A phenylalanine near the end of its chain offers a greasy landing spot on our target, an RNase H type-1 domain-containing protein from Arabidopsis. The 72-residue starting minibinder rests a helix there and threads a strand between two of the target's own. Every structure and binding outcome here is computed, not measured.

Target: MPSKAGWVIRDESGQFVSAGQATGNHTSNALESEFQALLIAMQSCWSHGHRKIWFEGDNREVMEILNRRKSRFDIFNWIRDVQAWKQRFQECRFTWINRKQNKPADILAKSHLPQNEQFKFYDYIPIVISSALQLENS

Starting binder: QPLTLDEVMRALGGEGPRVLRMLSEYVSPAVTLPFLNQRVDYKRASPAERRRREDRAVRASFKMADANGRSN

A model of the two together, with the target as the first chain:
């Protein structure tokens, strides 16, 4: 299935830093798509100079697998790739958040990308998530 | 211009040979996404600005969606 990704980067005080969205390669299921979204986000964060980073996701199974609390051999290559990228960061953790807290990333993942663009980076708040970010600060 | 696989492998430092071996044993599409060819302001920033970004801790929330706009 085609797979899309969205992510939002915030500083320690919760202020917006940047965001991105991408179209990934075909995957076999939603679980693989979540791992692909994480890998895309990890590579983008690395390319933009972030070395101390907590990745937050709302899929509990994904986060339990990443934190070694559950094993799935059918996605072993995805897990190895994520762990390899984790080792490149100076600090890297995986933390579960609830779906309401992840609305901005969800909106970006669903947002349209023209077919001639595989990736878009935002160093400003994208208009499509402006309302969702305001709700977080209210 | 797209980065070649060799350029990506060098950017990964010592991980390049291991990633290539993993691809040859298991088909994984995640290593060479086209966005690696994007030019970012970080590479053009001063050494002091780069250090500040590298030292700053951040949080990154992420999510997938399928072609129909659904997510799990």
């Amino acid at each position: 299935m085609p797979s899309k990704a969205g992510w939002v980067i915030r500083d320690e005080s919760g202020q917006f830093v940047s965001a991105g969205q991408a179209t990934g390669n075909h995957t076999s299921n939603a679980l693989e798509s979540e791992f692909q979204a994480l890998l895309i986000a990890m590579q983008s964060c690395w390319s933009h100079g972030h070395r101390k980073i907590w990745f937050e996701g709302d899929n509990r199974e994904v986060m339990e697998i990443l934190n070694r609390r559950k094993s799935r051999f059918d996605i072993f290559n995805w897990i190895r790739d994520v762990q390899a990228w984790k080792q490149r960061f100076q600090e890297c953790r995986f933390t579960w958040i609830n779906r309401k807290q992840n609305k901005p990333a969800d909106i970006l993942a669903k947002s349209h990308l023209p077919q001639n663009e595989q990736f878009k980076f935002y160093d400003y708040i994208p208009i499509v998530i402006s309302s969702a970010l305001q709700l977080e600060n209210s | 211009q797209p980065l070649t696989l060799d350029e990506v492998m060098r950017a990964l430092g010592g991980e390049g040979p291991r990633v290539l071996r993993m691809l040859s044993e298991y088909v994984s599409p995640a290593v060479t996404l086209p966005f690696l060819n994007q030019r970012v302001d970080y590479k053009r920033a001063s050494p002091a600005e780069r250090r500040r970004r590298e030292d700053r801790a951040v949080r990154a929330s992420f999510k997938m969606a399928d072609a129909n706009g659904r997510s799990n």

Changes are always to the binder, and each variant is built on the running best.

## Variant 1: positions 63 and 65

Q: On the binder's strand, K63 forms salt bridges with target E34 and D58, and A65 touches target A109 and K110. What does K63→F + A65→Q do to predicted affinity?

A: It lowers it, and the pose shifts. Both backbone pairings survive, but F63 cannot form salt bridges and Q65 loses target A109. This acidic patch probably prefers a positive charge.

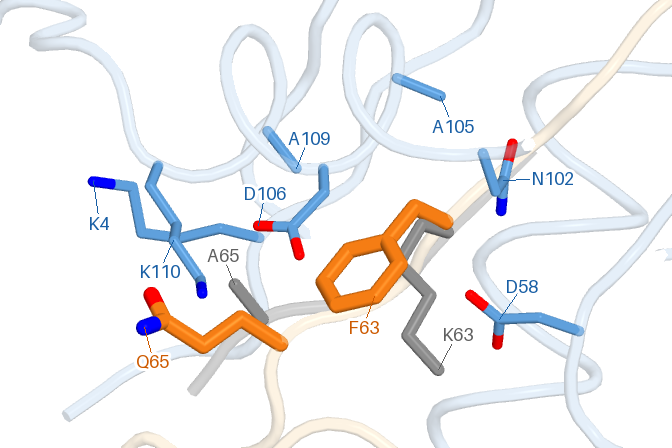
K63→F + A65→Q near target D58, D106 and K110, with old side chains gray, new ones orange and target residues blue. Here and below, any dashes link polar atoms that lie close in one sampled model; the description keeps to bonds found in a majority of the models.

## Variant 2: positions 35 and 58

Q: The binder's helical F35 lies against target I40, Q43, S44 and F119, and its strand residue V58 against target I9, H50 and I53. Is F35→M + V58→E expected to increase affinity?

A: No, a decrease is expected. The pose moves and M35 finds no stable partner. E58 hydrogen-bonds to target H50 but gives up the isoleucines, probably a poor trade in a greasy spot.

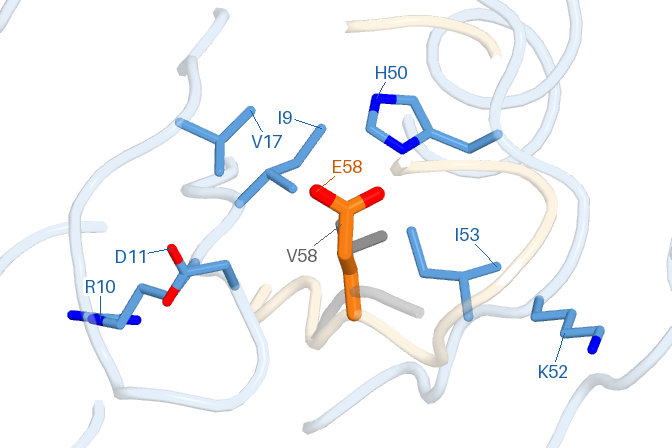
V58→E beside target I9, H50 and I53.

## Variant 3: positions 36 and 54

Q: In the binder's helices, L36 grazes target Q43 and S47, while E54 leans on target R51. Would you expect L36→T + E54→D to help engagement?

A: No, it is predicted to hinder it. T36 makes no lasting contact. D54 still reaches target R51, but its neighbors lose contacts with target G49, H50 and K52. Both new residues are poorer helix formers, which may matter.

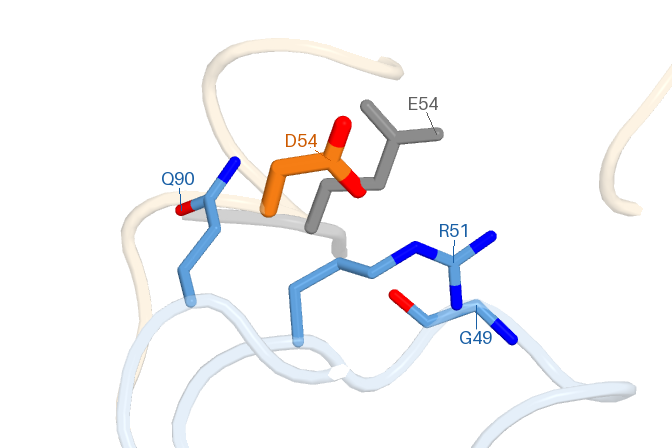
E54→D near target G49 and R51.

## Variant 4: positions 35 and 58 again

Q: Binder F35 touches the target's F119 patch, and V58 its I9 and I53. Suppose we introduce F35→N + V58→W: what happens to binding?

A: Predicted binding stays put. N35 loses its hold, while W58 keeps valine's partners, adds target D11 and V17, and hydrogen-bonds to target H50. A gain may be offsetting a loss.

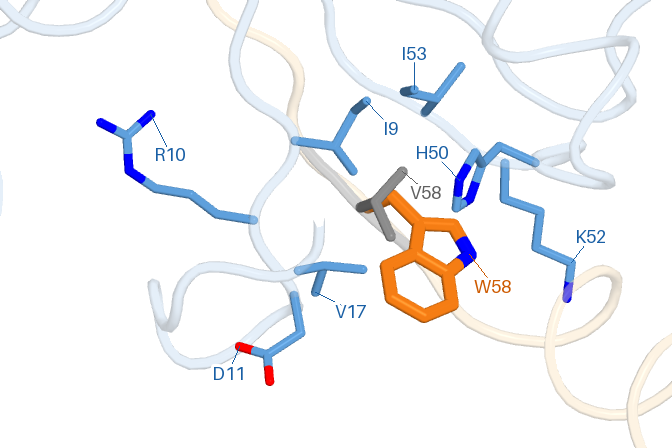
V58→W among target I9, V17, H50 and I53.

## Variant 5: positions 35 and 57

Q: Binder F35 covers target I40, Q43, S44 and F119, and A57, just before the strand, touches only target E12. Does F35→L + A57→L improve, impair or maintain binding?

A: A large improvement is predicted, and this becomes the running best. L35 keeps all of those partners but I40, and L57 extends to target K52, I53 and W54. The pose shifts, bringing binder M22 onto target W46, W85 and R88. Extra buried hydrophobic surface is a plausible reason, though neither leucine can be credited alone.

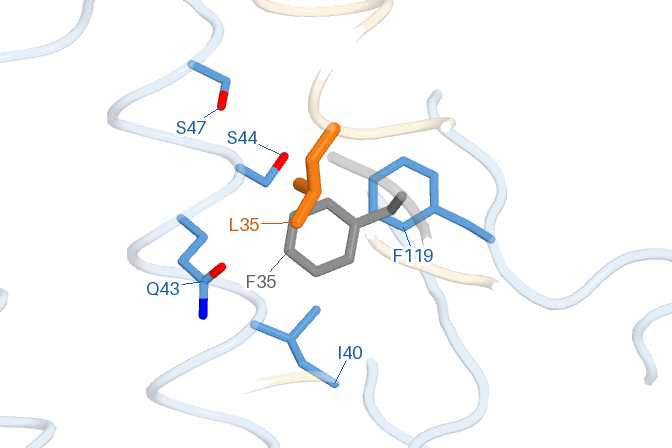
F35→L beside target Q43, S44 and F119.

## Variant 6: positions 59 and 60

Q: Mid-strand, binder R59 forms a salt bridge with target E56, and A60 sits against target F55. With R59→E + A60→E, how would the binder fare?

A: Far worse than the running best, the prediction says. No reliable pose emerges, so there are no new contacts to read. Presumably E59 repels target E56, and E60 forces a charge into a tight, nonpolar space.

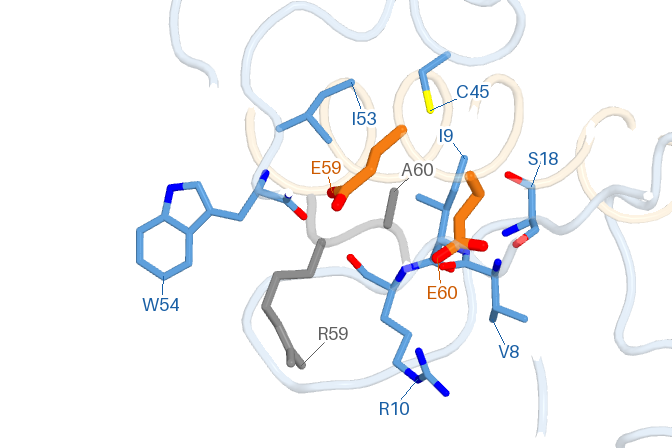
R59→E + A60→E, laid onto the earlier design's pose, near target R10, W54 and F55.

## Variant 7: positions 34 and 62

Q: The binder's helical P34 touches target F119, and its strand residue F62 nestles among target A37, L38 and F55. What does P34→W + F62→K do to predicted affinity?

A: It lowers it sharply. W34 adds target F121, and K62 forms a salt bridge with target E34, but the packing against target A37 and F55 is gone. Putting a charge in this hydrophobic pocket is the likelier culprit.

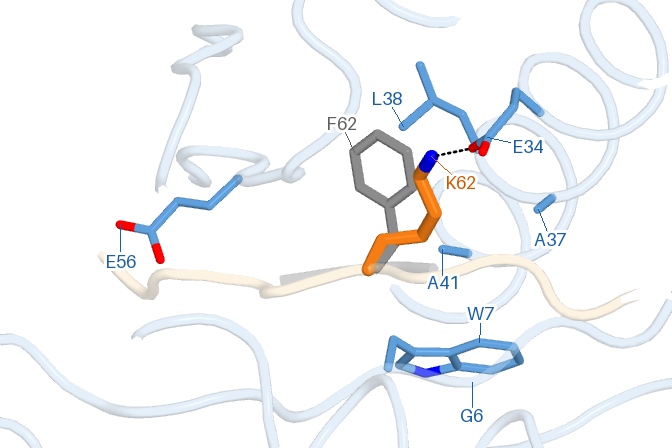
F62→K among target E34, A37 and L38.

## Variant 8: positions 59 and 61

Q: On the binder's strand, R59 pairs with target E56, and S61 hydrogen-bonds to target R10 and N102. Is R59→N + S61→F expected to increase affinity?

A: No, a large decrease is expected. N59 retains only its backbone bond. F61 presses against target R10, E56 and I97, which apparently cannot make up for the lost salt bridge and side-chain hydrogen bonds.

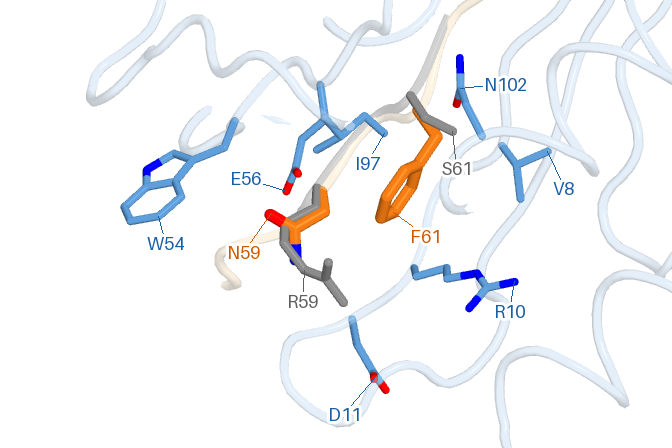
R59→N + S61→F near target R10, E56 and I97.

## Variant 9: positions 26 and 30

Q: The binder's loop residue Y26 rests on target D81 and W85, and its helical A30 on target Q118. Would you expect Y26→R + A30→K to help engagement?

A: No, it is predicted to hinder it badly. Neither new residue settles on the target, and binder M22 loses target W46, W85 and R88. The ring at 26 may help hold this whole stretch down.

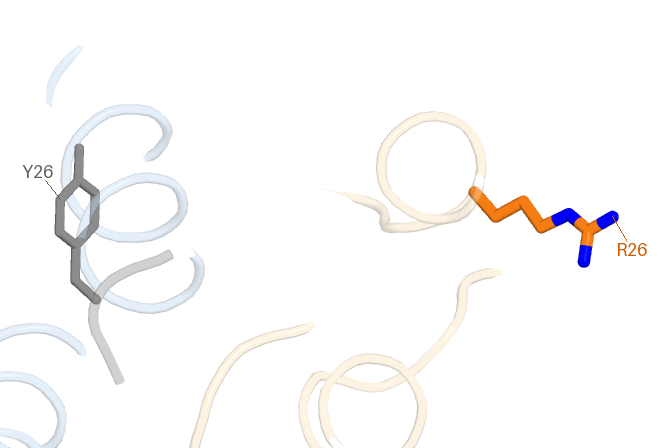
Y26→R, with the old binder laid onto the new pose and no target residue close enough to draw.

## Variant 10: positions 58 and 59

Q: Binder V58 touches target I9, H50 and I53, and R59 bridges to target E56. If we introduce V58→E + R59→W, what happens to binding?

A: Predicted binding falls steeply. E58 hydrogen-bonds to target H50 but loses I53. W59 spreads over target D11, E12, W54 and E56 without the salt bridge. Such acidic surroundings probably suit arginine better than a neutral ring.

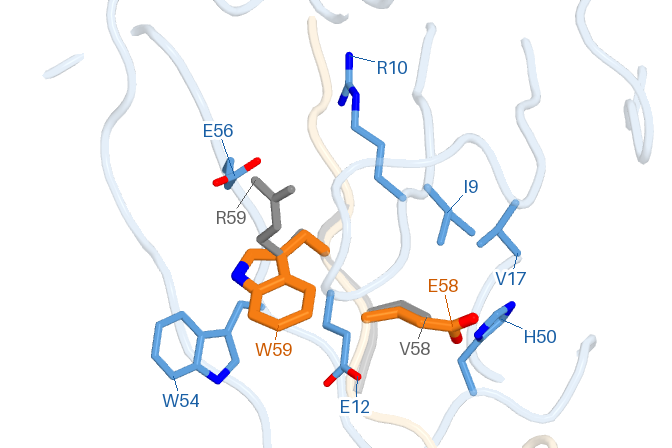
V58→E + R59→W near target H50, W54 and E56.

## Variant 11: positions 38 and 39

Q: On the binder's helix, Q38 hydrogen-bonds to target S44 and touches H48 and F119. Binder R39 lies on target W46, near the like-charged R51. Does Q38→L + R39→Y improve, impair or maintain binding?

A: It is predicted to improve it, giving a new running best. L38 meets target S47, F119 and F121, and Y39 covers target W46 and S47. Binder E25 also gains bonds to target W85 and R88. Better nonpolar packing and relief of charge repulsion could both contribute.

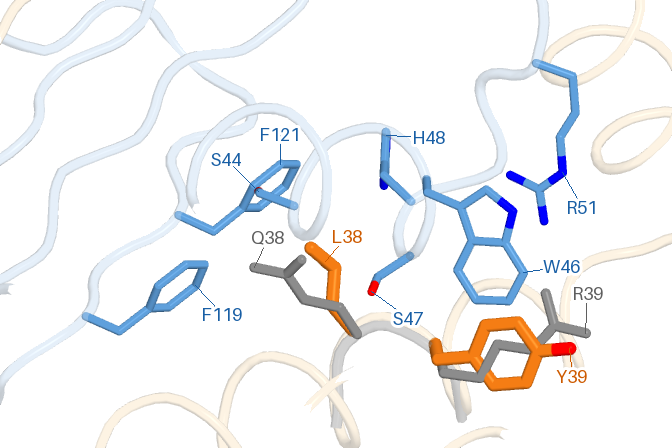
Q38→L + R39→Y near target W46, R51, F119 and F121.

## Variant 12: positions 28 and 39

Q: The binder's loop residue S28 hydrogen-bonds to target Q118, and Y39 covers target W46 and S47. With S28→F + Y39→D, how would the binder fare?

A: Worse than the running best, by prediction. F28 trades its hydrogen bond for packing against target N25, Q36 and I40, while D39 only skims its partners. Aspartate may be too short to cover the tryptophan.

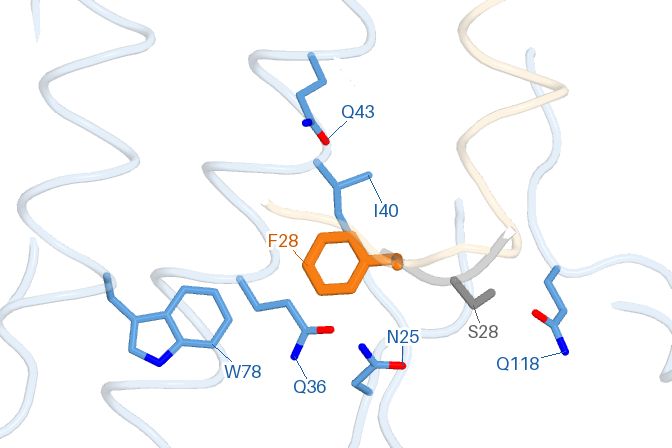
S28→F near target N25, Q36, I40 and Q118.

## Variant 13: positions 26 and 55

Q: Binder Y26 now touches target L39 and W78 and hydrogen-bonds to target D81. The binder's helical D55 makes a backbone bond to target K52. What does Y26→F + D55→N do to predicted affinity?

A: Nothing meaningful. F26 lies against target L39, D81 and W85, and N55 keeps the backbone bond. The ring at 26 seems to matter more than its hydroxyl.

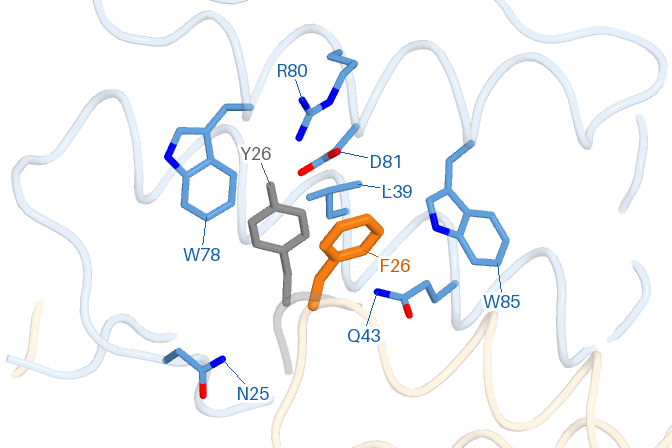
Y26→F among target L39, D81 and W85.

## Variant 14: positions 25 and 38

Q: The binder's loop residue E25 hydrogen-bonds to target W85 and forms a salt bridge with R88. Binder L38 touches target S47, F119 and F121. Is E25→Q + L38→I expected to increase affinity?

A: No, no change is expected. Q25 keeps the hydrogen bond without the salt bridge, which appears dispensable. I38 retains leucine's partners and adds target H48.

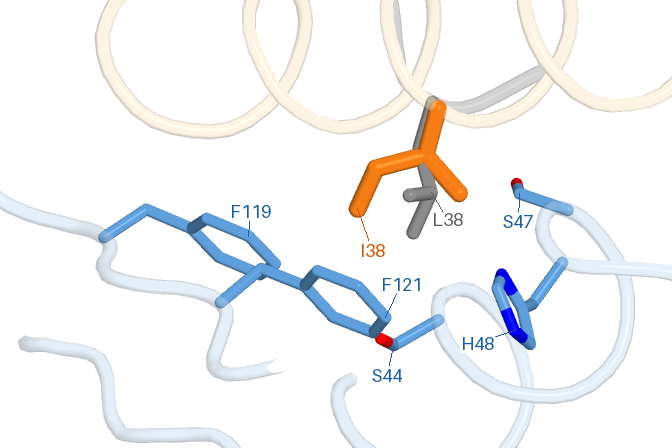
L38→I beside target H48, F119 and F121.

## Variant 15: positions 38 and 39 again

Q: Binder L38 sits on target F119 and F121, and Y39 on target W46 and S47. Would you expect L38→H + Y39→Q to help engagement?

A: No, predicted engagement seems unaffected. H38 keeps the phenylalanines and hydrogen-bonds to target H48, while Q39 still covers both of tyrosine's partners. Neutral polar residues apparently serve if they reach far enough.

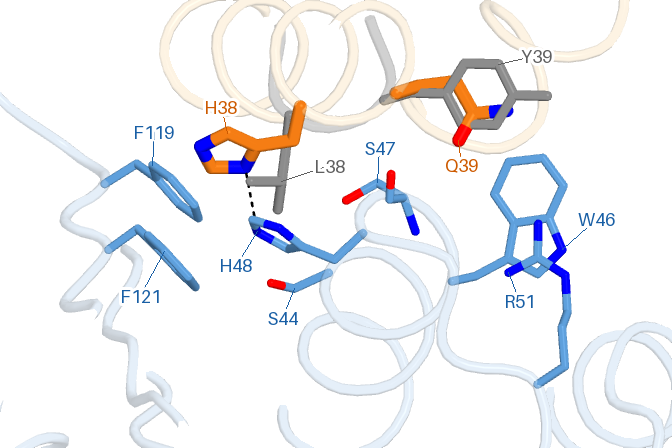
L38→H + Y39→Q near target W46, H48 and F119.

## Variant 16: positions 25 and 55

Q: Binder E25 bonds to target Q43, W85 and R88, and D55 to target K52 through its backbone. Say we introduce E25→R + D55→N: what happens to binding?

A: Predicted binding holds steady. R25 drops the old bonds and pairs with target D81, close to target R80, while N55 behaves as aspartate did. With both charges nearby on the target, position 25 seems able to carry either.

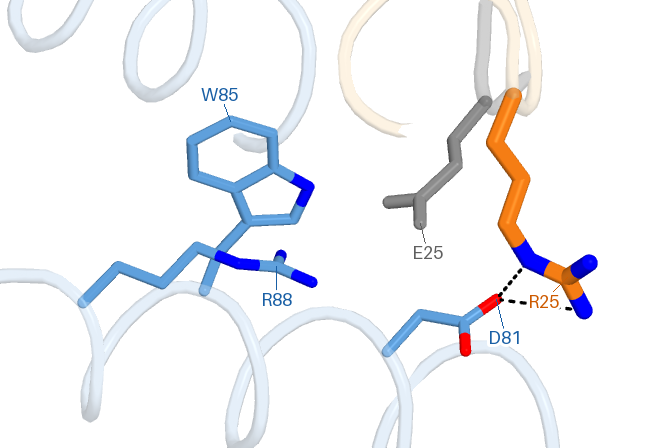
E25→R near target D81, W85 and R88.

## Variant 17: positions 38 and 42

Q: Along the binder's helix, L38 touches target S47, F119 and F121, and Y42 touches target H48 and G49. Does L38→M + Y42→F improve, impair or maintain binding?

A: It is predicted to maintain it. M38 adds target S44 and H48, and F42 keeps tyrosine's contacts. Similar side chains seem to be covering much the same surface.

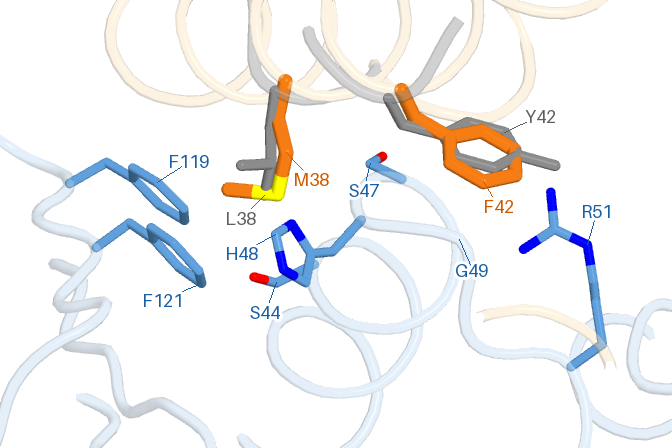
L38→M + Y42→F near target H48, G49 and F119.

## Variant 18: positions 23 and 66

Q: The binder's helical L23 rests on target Q43 and W85, while D66, at the strand's end, brushes target M1, P2 and K4. With L23→V + D66→Y, how would the binder fare?

A: The prediction puts it far behind the running best. V23 loses target W85 and the pose shifts. Y66 takes the pocket at target A37 and L38, and binder F62 moves to target I9. The strand appears to slip out of register, perhaps because a second aromatic competes for the pocket.

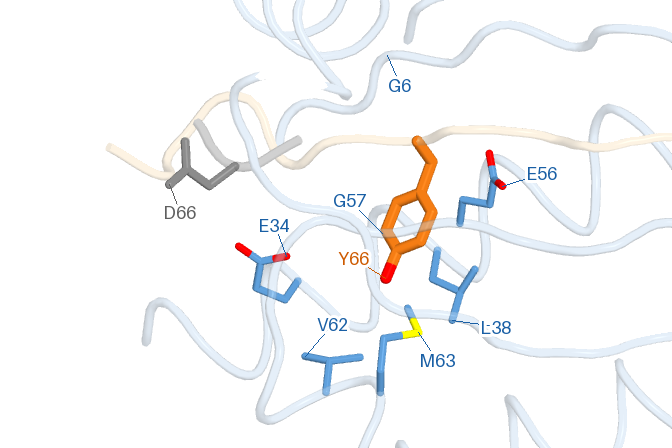
D66→Y, with the old binder laid onto the new pose, near target L38, E56 and M63.

## Variant 19: positions 62 and 64

Q: Binder F62 fills the pocket at target A37, L38 and F55, and M64 touches target S33 and E34. What does F62→L + M64→G do to predicted affinity?

A: It leaves it about level. L62 keeps those partners and adds target W7 and A41, while G64 makes a backbone bond to target E34. The pocket seems to need a hydrophobic residue, though not necessarily a ring.

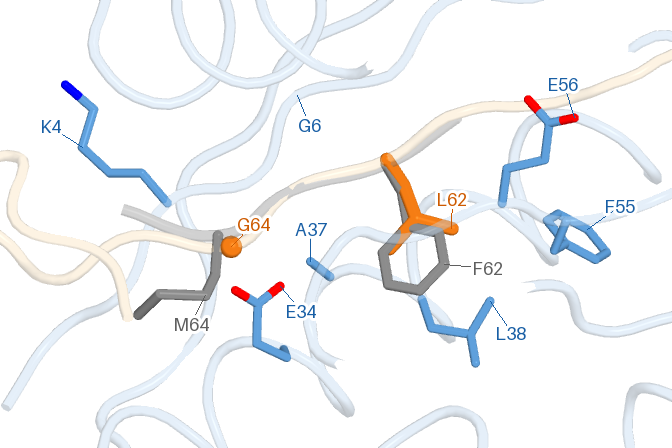
F62→L + M64→G near target E34, A37, L38 and F55.

## What the target wants

The best design is variant 11, carrying F35→L + A57→L + Q38→L + R39→Y. Its modelled interface is confident, and it is predicted to bind far better than the start.

Final binder: QPLTLDEVMRALGGEGPRVLRMLSEYVSPAVTLPLLNLYVDYKRASPAERRRREDRLVRASFKMADANGRSN

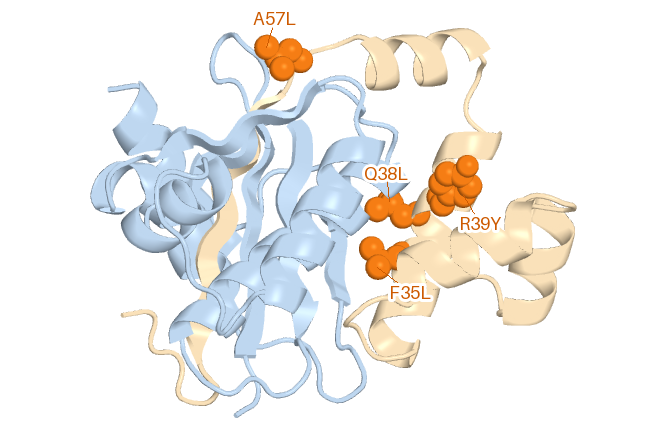
The final complex, with the target pale blue, the binder pale orange and side chains that differ from the start as orange spheres.

Changes came in pairs, so lessons about single positions are inferences. The predictions favor a binder strand, from 58 to 65, paired with the target's backbone on both sides. It does best with hydrophobic residues at 57, 58 and 62, small ones at 60 and 61, arginine at 59 facing target E56, and lysine at 63 facing target E34 and D58.

Outside the strand, they favor leucine at 35 and a sizeable neutral residue at 38 against target F119, and a long neutral one at 39 over target W46. Binder M22, L23 and a ring at 26 cover the surface around target W85. Positions 25, 55 and 64 look forgiving.

The predictions argue against charges at 58, 60 and 62, losing the positive charge at 59 or 63, and arginine at 26 or aspartate at 39. They also discourage an aromatic at 66, which may pull the strand out of register.